# Mutating an antibody Fv against a DUF433 protein

The target is a DUF433 domain-containing protein from Actinomycetes: MNHPAPAFGVPAPVVAHLSPPQRRYPRDTPLLERIVVDPEIVHGRPVVRGTRMRVADVLALLAAGSSVAEILEDYPYLTEDDIRACLQYAAAQVDHAILITS

The starting Fv, numbered sequentially along its heavy (H:) and light (L:) chains, with target residues left unprefixed: VH: QVQLQESGPGLVAPSQSLSITCTVSGFSLRPYPINWVRQPPGKGLEWLGMIHVFLNTGYNSALKSRLSISKDNSKSQVFLKMNSLHTDDTARYYCARSRSTRMLYWGQGTTLTVSS VL: DIVLTQSPASLSASVGETVTITCRASGNIDSRLAWYQQKQGKSPQLLVYSASKLRDGVPSRFSGSGSGTQYSLKINSLQPEDFGSYYCQHRYGTLWTFGGGTKLEIK

Predicted structure:
Amino acid sequence: MNHPAPAFGVPAPVVAHLSPPQRRYPRDTPLLERIVVDPEIVHGRPVVRGTRMRVADVLALLAAGSSVAEILEDYPYLTEDDIRACLQYAAAQVDHAILITS
Amino acid sequence: QVQLQESGPGLVAPSQSLSITCTVSGFSLRPYPINWVRQPPGKGLEWLGMIHVFLNTGYNSALKSRLSISKDNSKSQVFLKMNSLHTDDTARYYCARSRSTRMLYWGQGTTLTVSS
Amino acid sequence: DIVLTQSPASLSASVGETVTITCRASGNIDSRLAWYQQKQGKSPQLLVYSASKLRDGVPSRFSGSGSGTQYSLKINSLQPEDFGSYYCQHRYGTLWTFGGGTKLEIK
Repeated sequence: MNHPAPAFGVPAPVVAHLSPPQRRYPRDTPLLERIVVDPEIVHGRPVVRGTRMRVADVLALLAAGSSVAEILEDYPYLTEDDIRACLQYAAAQVDHAILITS
Repeated sequence: QVQLQESGPGLVAPSQSLSITCTVSGFSLRPYPINWVRQPPGKGLEWLGMIHVFLNTGYNSALKSRLSISKDNSKSQVFLKMNSLHTDDTARYYCARSRSTRMLYWGQGTTLTVSS
Repeated sequence: DIVLTQSPASLSASVGETVTITCRASGNIDSRLAWYQQKQGKSPQLLVYSASKLRDGVPSRFSGSGSGTQYSLKINSLQPEDFGSYYCQHRYGTLWTFGGGTKLEIK
């Protein structure tokens, strides 16, 4: 699936007033299509499509003990499927052998 | 260990501008909402504003025209700027990291005195 | 905007007594309320969130309760370290508000 040019020049629709989570996708979007890697967006860091929220940002919040509901309250432009997509992406990225020299 | 520490000029004359810095450590600043709260001497807590990722901000409506909150994730710093200072702006200023509906971690605060 | 009204504004009590501080919201806040303790010269510290959930490490003599527009913080068997000011707080979206505070003084 093609990613349009980043929404960096398109303001987040709820920048000054956060509301309940809003859906940005058709309901059937496969999880990995929700993650974008574009050199023009956050220096090529993996982000949730249509946002500047890095996969690493979501993982950091989870690791600090935030629940999914708490993350969605703080970041209402994310959806539960966006968070699952971050987890799926990260799992795939770390699923490789590590060379250990001893 | 999560730590926040405010620093500012201490004493400023009326009509001038203020900049207070919140320096954080023990966590990556980027994904965490940061709030500013002040407390005039002998009075209660007053929320000033909040900043998120992507510079999403909320401001106390009574102060919005004079406030600006920004941050530099690479320096682990959040900045509170306030213009057109008045003696009523004398207070202890705190930054606090929040999660969902609560402010979990607070700095120790820094005192600003606005006086001729 | 939601307004939080705390009562009483100040309270004197002895060590060992039980006290209750109230916070009334101008509209239904659905238990989205936190309580903070502030000792003089110190930063506020979170005690209770979601109306009744104790932050880890807070003594069990503290309890929060309430729903809708009426909320309370109860302190059983006051200790010398419990004296100070107490604030309730609510958040809606990016907007936060504090109650006016309750000052708890030792007799």

All structures and binding effects described here are computed predictions, not measurements.

## Step 1: H:S100R

Does H:S100R disrupt the binder's association with the target?

Result: Yes, predicted association is severely disrupted. In CDR-H3, H:S100 rests against E70 and hydrogen-bonds to E73 and, through its backbone, D74. Arginine yields no reliable pose, suggesting that fit matters more here than opposite charge.

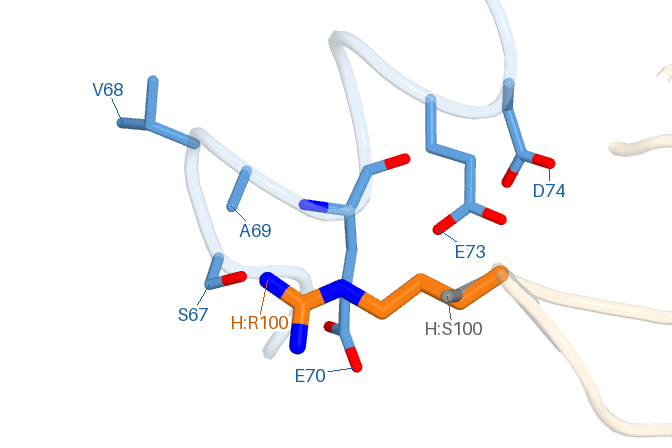
H:S100R overlaid on the earlier pose, with the old side chain gray, the new one orange, and target residues including E70, E73 and D74 blue. Dashes in these pictures mark polar contacts in a single prediction; the text goes by what most predictions agree on, which may be fewer bonds.

## Step 2: H:Y32D

After H:Y32D, does the binder attach better than before?

Result: No, it is predicted to attach far less well. In CDR-H1, H:Y32 lies against L61 and A64 and hydrogen-bonds to the A60 backbone. The variant cannot be placed confidently; a short, charged side chain probably suits this nonpolar patch poorly.

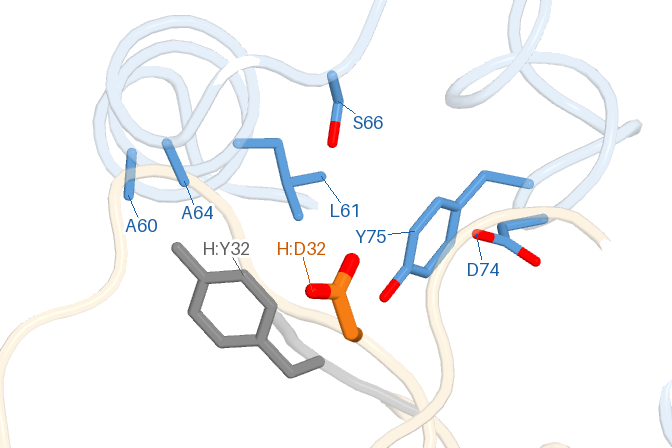
H:Y32D overlaid on the earlier pose, with A60, L61 and A64.

## Step 3: H:S100K

Does the H:S100K variant bind more tightly than the incumbent, still the starting design?

Result: No; predicted binding is much weaker. Like arginine, lysine gives no dependable pose. A long side chain may be unable to reproduce serine's close approach to E70, E73 and D74.

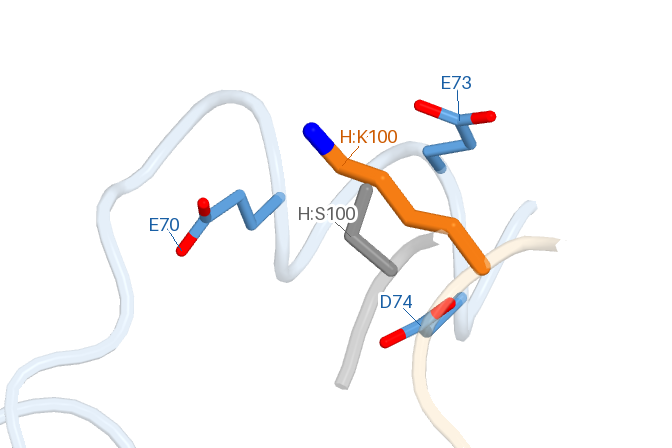
H:S100K with E70, E73 and D74.

## Step 4: H:V53W

How should H:V53W rank against the incumbent?

Result: Below it in predicted binding. In CDR-H2, valine touches Y75, while tryptophan also reaches R52, M53 and D57. However, H:P31 loses D57 and H:F54 loses M53, so the large ring may crowd its neighbours.

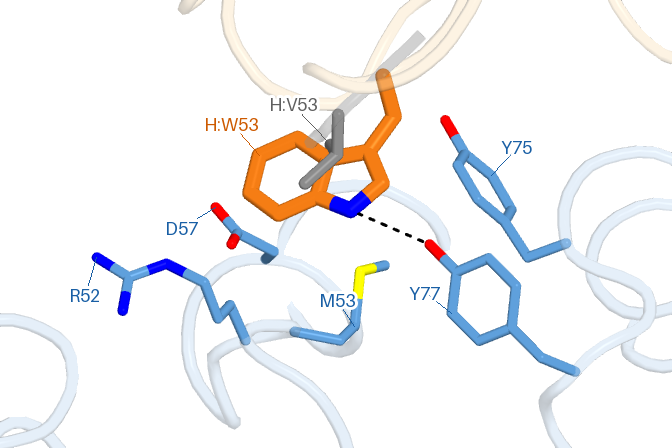
H:V53W with R52, M53, D57 and Y75.

## Step 5: H:F54Q

Does H:F54Q disrupt association with the target?

Result: No, predicted association is promoted, and this becomes the incumbent. The CDR-H2 phenylalanine lies against T51, R52, M53 and Y77, whereas glutamine only grazes R52. H:H52 also lets go of D74. These losses do not explain the gain.

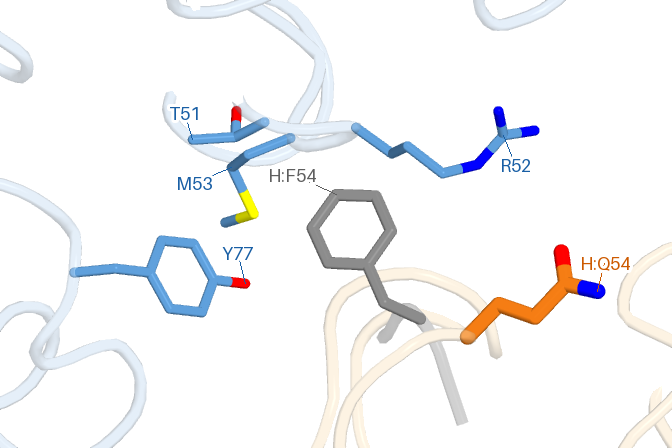
H:F54Q with T51, R52, M53 and Y77.

## Step 6: H:R30D

Does the binder attach better after H:R30D?

Result: No, modelled attachment is far poorer. In CDR-H1, H:R30 forms a salt bridge with D57, hydrogen-bonds to the R52 backbone and touches the like-charged R54. Aspartate leaves no trustworthy pose, plausibly because it is short and repels D57.

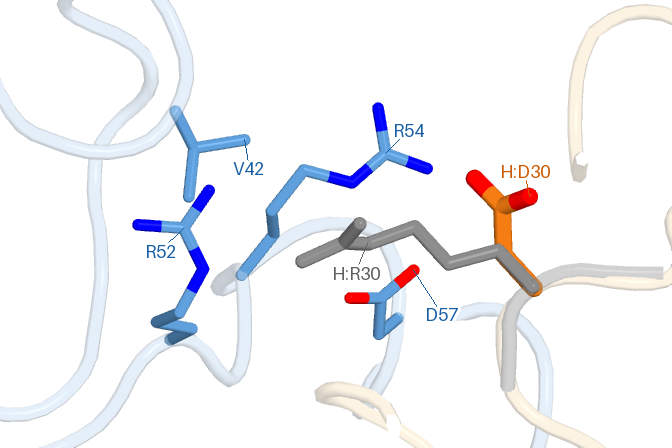
H:R30D overlaid on the earlier pose, with R52, R54 and D57.

## Step 7: H:R30V

Does the H:R30V variant bind more tightly than the incumbent?

Result: No; computed binding is weaker. The binder adopts a different pose, with valine making no lasting target contact. Losing arginine's bonds to D57 and R52 probably outweighs any relief from repulsion by R54.

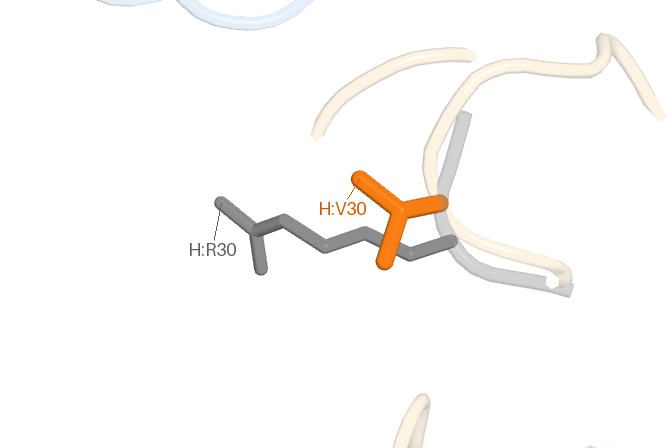
H:R30V in the new pose, with no target residue near enough to draw.

## Step 8: H:L55A

Where does H:L55A rank against the incumbent?

Result: About level in predicted binding, and it is not kept. Neither leucine nor alanine steadily touches the target from this CDR-H2 position, which likely explains the indifference.

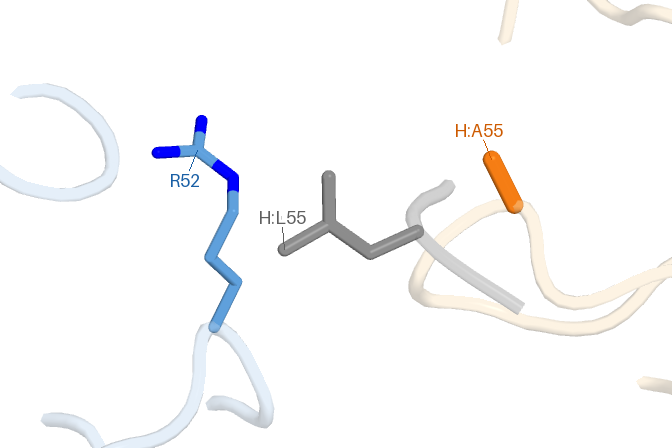
H:L55A with R52.

## Step 9: H:R30K/H:Y32W/H:S100R

Does H:R30K/H:Y32W/H:S100R disrupt association?

Result: Yes, predicted association is disrupted. In a different pose, H:R100 touches E70 and forms a salt bridge with E73 but lacks serine's backbone bond to D74. H:K30 and H:W32 make no steady contacts, giving up those around D57 and A60. No single mutation can be blamed.

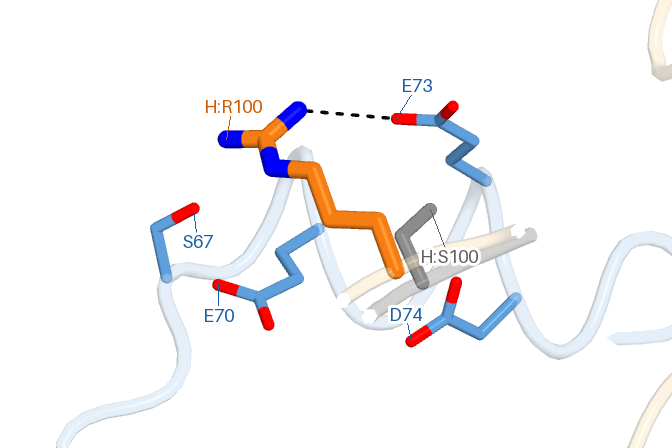
H:S100R in the new pose, with E70, E73 and D74.

## Step 10: H:H52F

After H:H52F, does the binder attach better than before?

Result: Yes, it is predicted to attach better, and H:H52F joins H:F54Q in the incumbent. Both CDR-H2 rings rest on Y75, but the less polar phenylalanine may suit that aromatic surface better. The pose also shifts, and H:Q54 now hydrogen-bonds to Y77 and the R52 backbone.

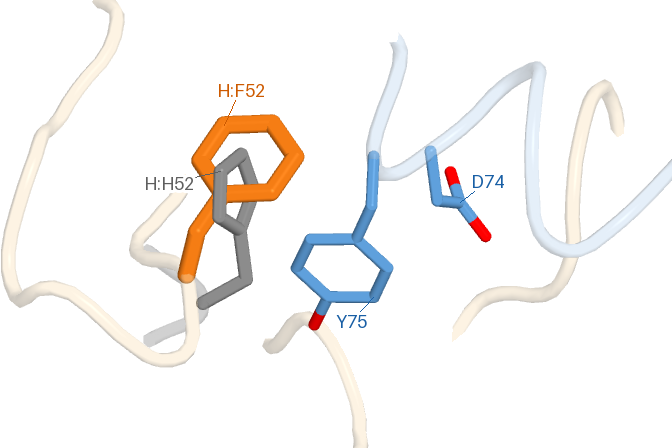
H:H52F in the new pose, with D74 and Y75.

## Step 11: H:P33I

Does the H:P33I variant bind more tightly than the incumbent?

Result: No; predicted binding is much weaker. H:P33 in CDR-H1 sits against D74, and the variant has no reliable pose. Replacing rigid proline with branched isoleucine may unsettle the loop, at least among its present neighbours.

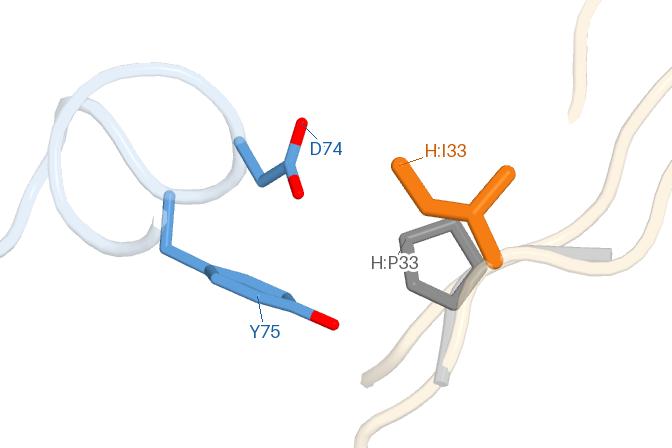
H:P33I with D74 and Y75.

## Step 12: L:R32K

How should L:R32K rank against the incumbent?

Result: Roughly level in computed binding, so the incumbent stays. Although the pose shifts, lysine preserves the CDR-L1 salt bridge with E73, suggesting that either positive side chain serves.

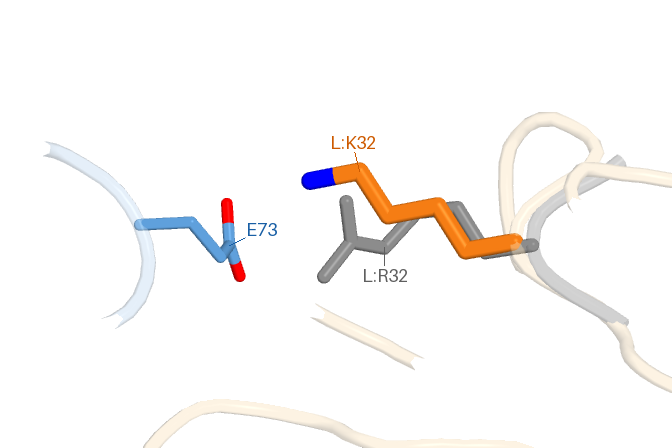
L:R32K with E73.

## Step 13: H:V53I/H:Q54D/L:T94N

Does H:V53I/H:Q54D/L:T94N disrupt association?

Result: Yes, modelled association is disrupted. In a shifted pose, H:I53 keeps valine's contacts with M53 and Y75, and L:N94 in CDR-L3, like threonine, has no steady partner. H:D54 merely brushes Y77, losing glutamine's hydrogen bonds and its contact with T51 and R52. That loss may contribute, but the mutations are not separated.

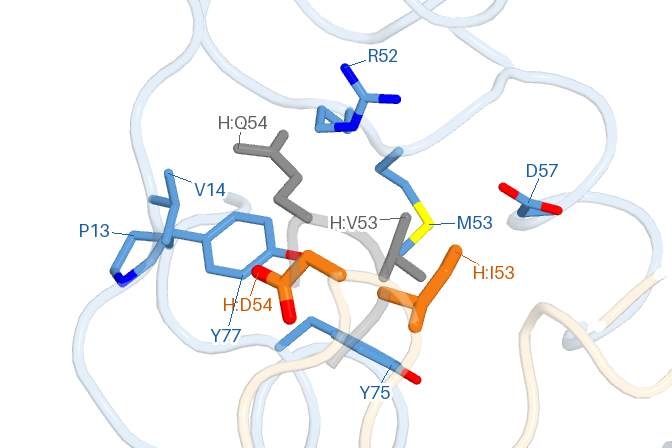
H:V53I/H:Q54D with R52, M53, Y75 and Y77.

## Step 14: H:R30Y

Does the binder attach better after H:R30Y?

Result: No, it is predicted to attach far less well. Tyrosine trades the D57 salt bridge and R52 backbone bond for hydrogen bonds to R54 and D57 and contact with A60. As the pose shifts, H:P31 gains A60 and A64 but loses D57 and its backbone bond to Y75. H:Y32 moves its hydrogen bond from the backbone of A60 to that of A64. Here the gains apparently fail to cover the losses.

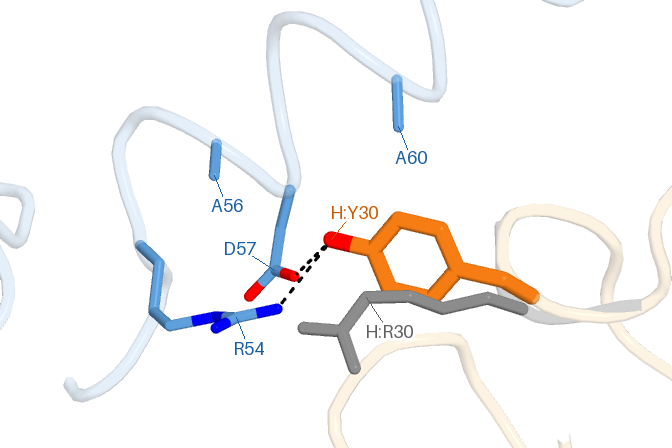
H:R30Y in the new pose, with R54, D57 and A60.

## Step 15: H:R30Y/H:P33I/H:Q54D

Does the H:R30Y/H:P33I/H:Q54D variant bind more tightly than the incumbent?

Result: Yes, predicted binding is tighter, and all three mutations are kept. CDR-H1 contacts rearrange as in step 14, but H:Y30 also bonds to the D57 backbone. H:I33 extends proline's D74 contact to Y75, and H:D54 retains only a hydrogen bond to Y77.

H:R30Y and H:P33I are each very damaging alone, so the effects appear interdependent. Isoleucine may restore a hold on Y75 that the shift loosens, though no variant isolates this.

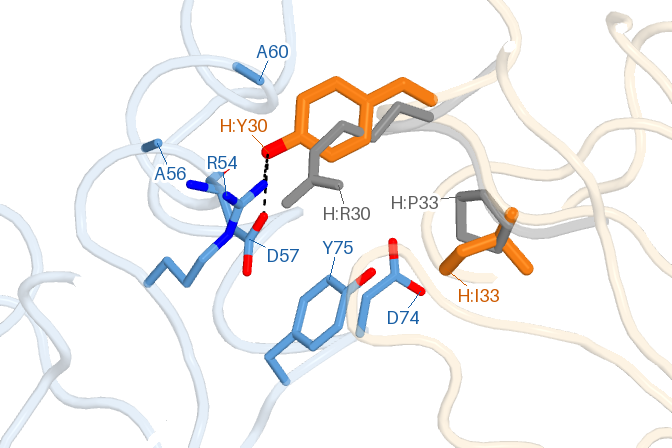
H:R30Y/H:P33I in the new pose, with R54, D57, A60, D74 and Y75.

## Step 16: H:D54S

Where does H:D54S rank against the incumbent?

Result: Far below it in predicted binding. Serine leaves Y77 to touch R54 and hydrogen-bond to D57. The shifted pose adds contacts elsewhere, but H:Y30 loses its bonds to R54 and D57, and H:Y32 its bond to A64. Serine may be competing for the partners of H:Y30.

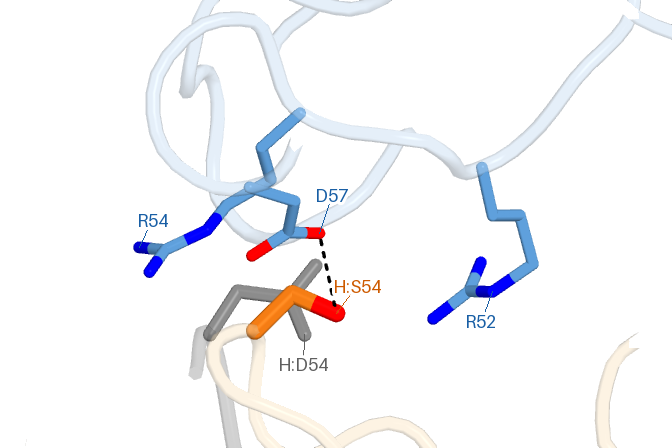
H:D54S in the new pose, with R52, R54 and D57.

## What does this target want from a binder?

The best design, far ahead of the start in predicted binding, carries H:R30Y/H:P33I/H:H52F/H:F54D: VH: QVQLQESGPGLVAPSQSLSITCTVSGFSLYPYIINWVRQPPGKGLEWLGMIFVDLNTGYNSALKSRLSISKDNSKSQVFLKMNSLHTDDTARYYCARSRSTRMLYWGQGTTLTVSS VL: DIVLTQSPASLSASVGETVTITCRASGNIDSRLAWYQQKQGKSPQLLVYSASKLRDGVPSRFSGSGSGTQYSLKINSLQPEDFGSYYCQHRYGTLWTFGGGTKLEIK

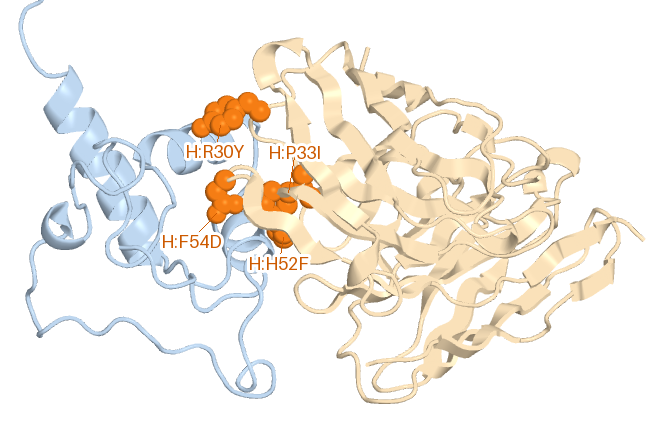
The whole final complex, with the target pale blue, the binder pale orange and side chains changed from the start as orange spheres.

The predictions favor positive charges facing the target's acidic stretch. In the confidently modelled final interface, H:R102 pairs with E70, L:R32 with E73 and L:R91 with D74, while H:R99 hydrogen-bonds to A64, G65 and S66. Lysine can stand in for L:R32, but small H:S100 is preferred over either arginine or lysine.

They also favor nonpolar side chains around Y75, supplied by H:I33, H:F52 and H:V53, with H:P31 and H:Y32 covering the helical patch of A60, L61 and A64. Hydrogen bonds complete the interface, from H:Y30 to R54 and D57 and from H:D54 to Y77.

They disfavor aspartate or valine at H:30, aspartate at H:32, tryptophan at H:53 and, in the final setting, serine at H:54. H:Y30, H:I33 and H:D54 are favored as a set, so a mutation that fares poorly alone can still be worth testing in combination.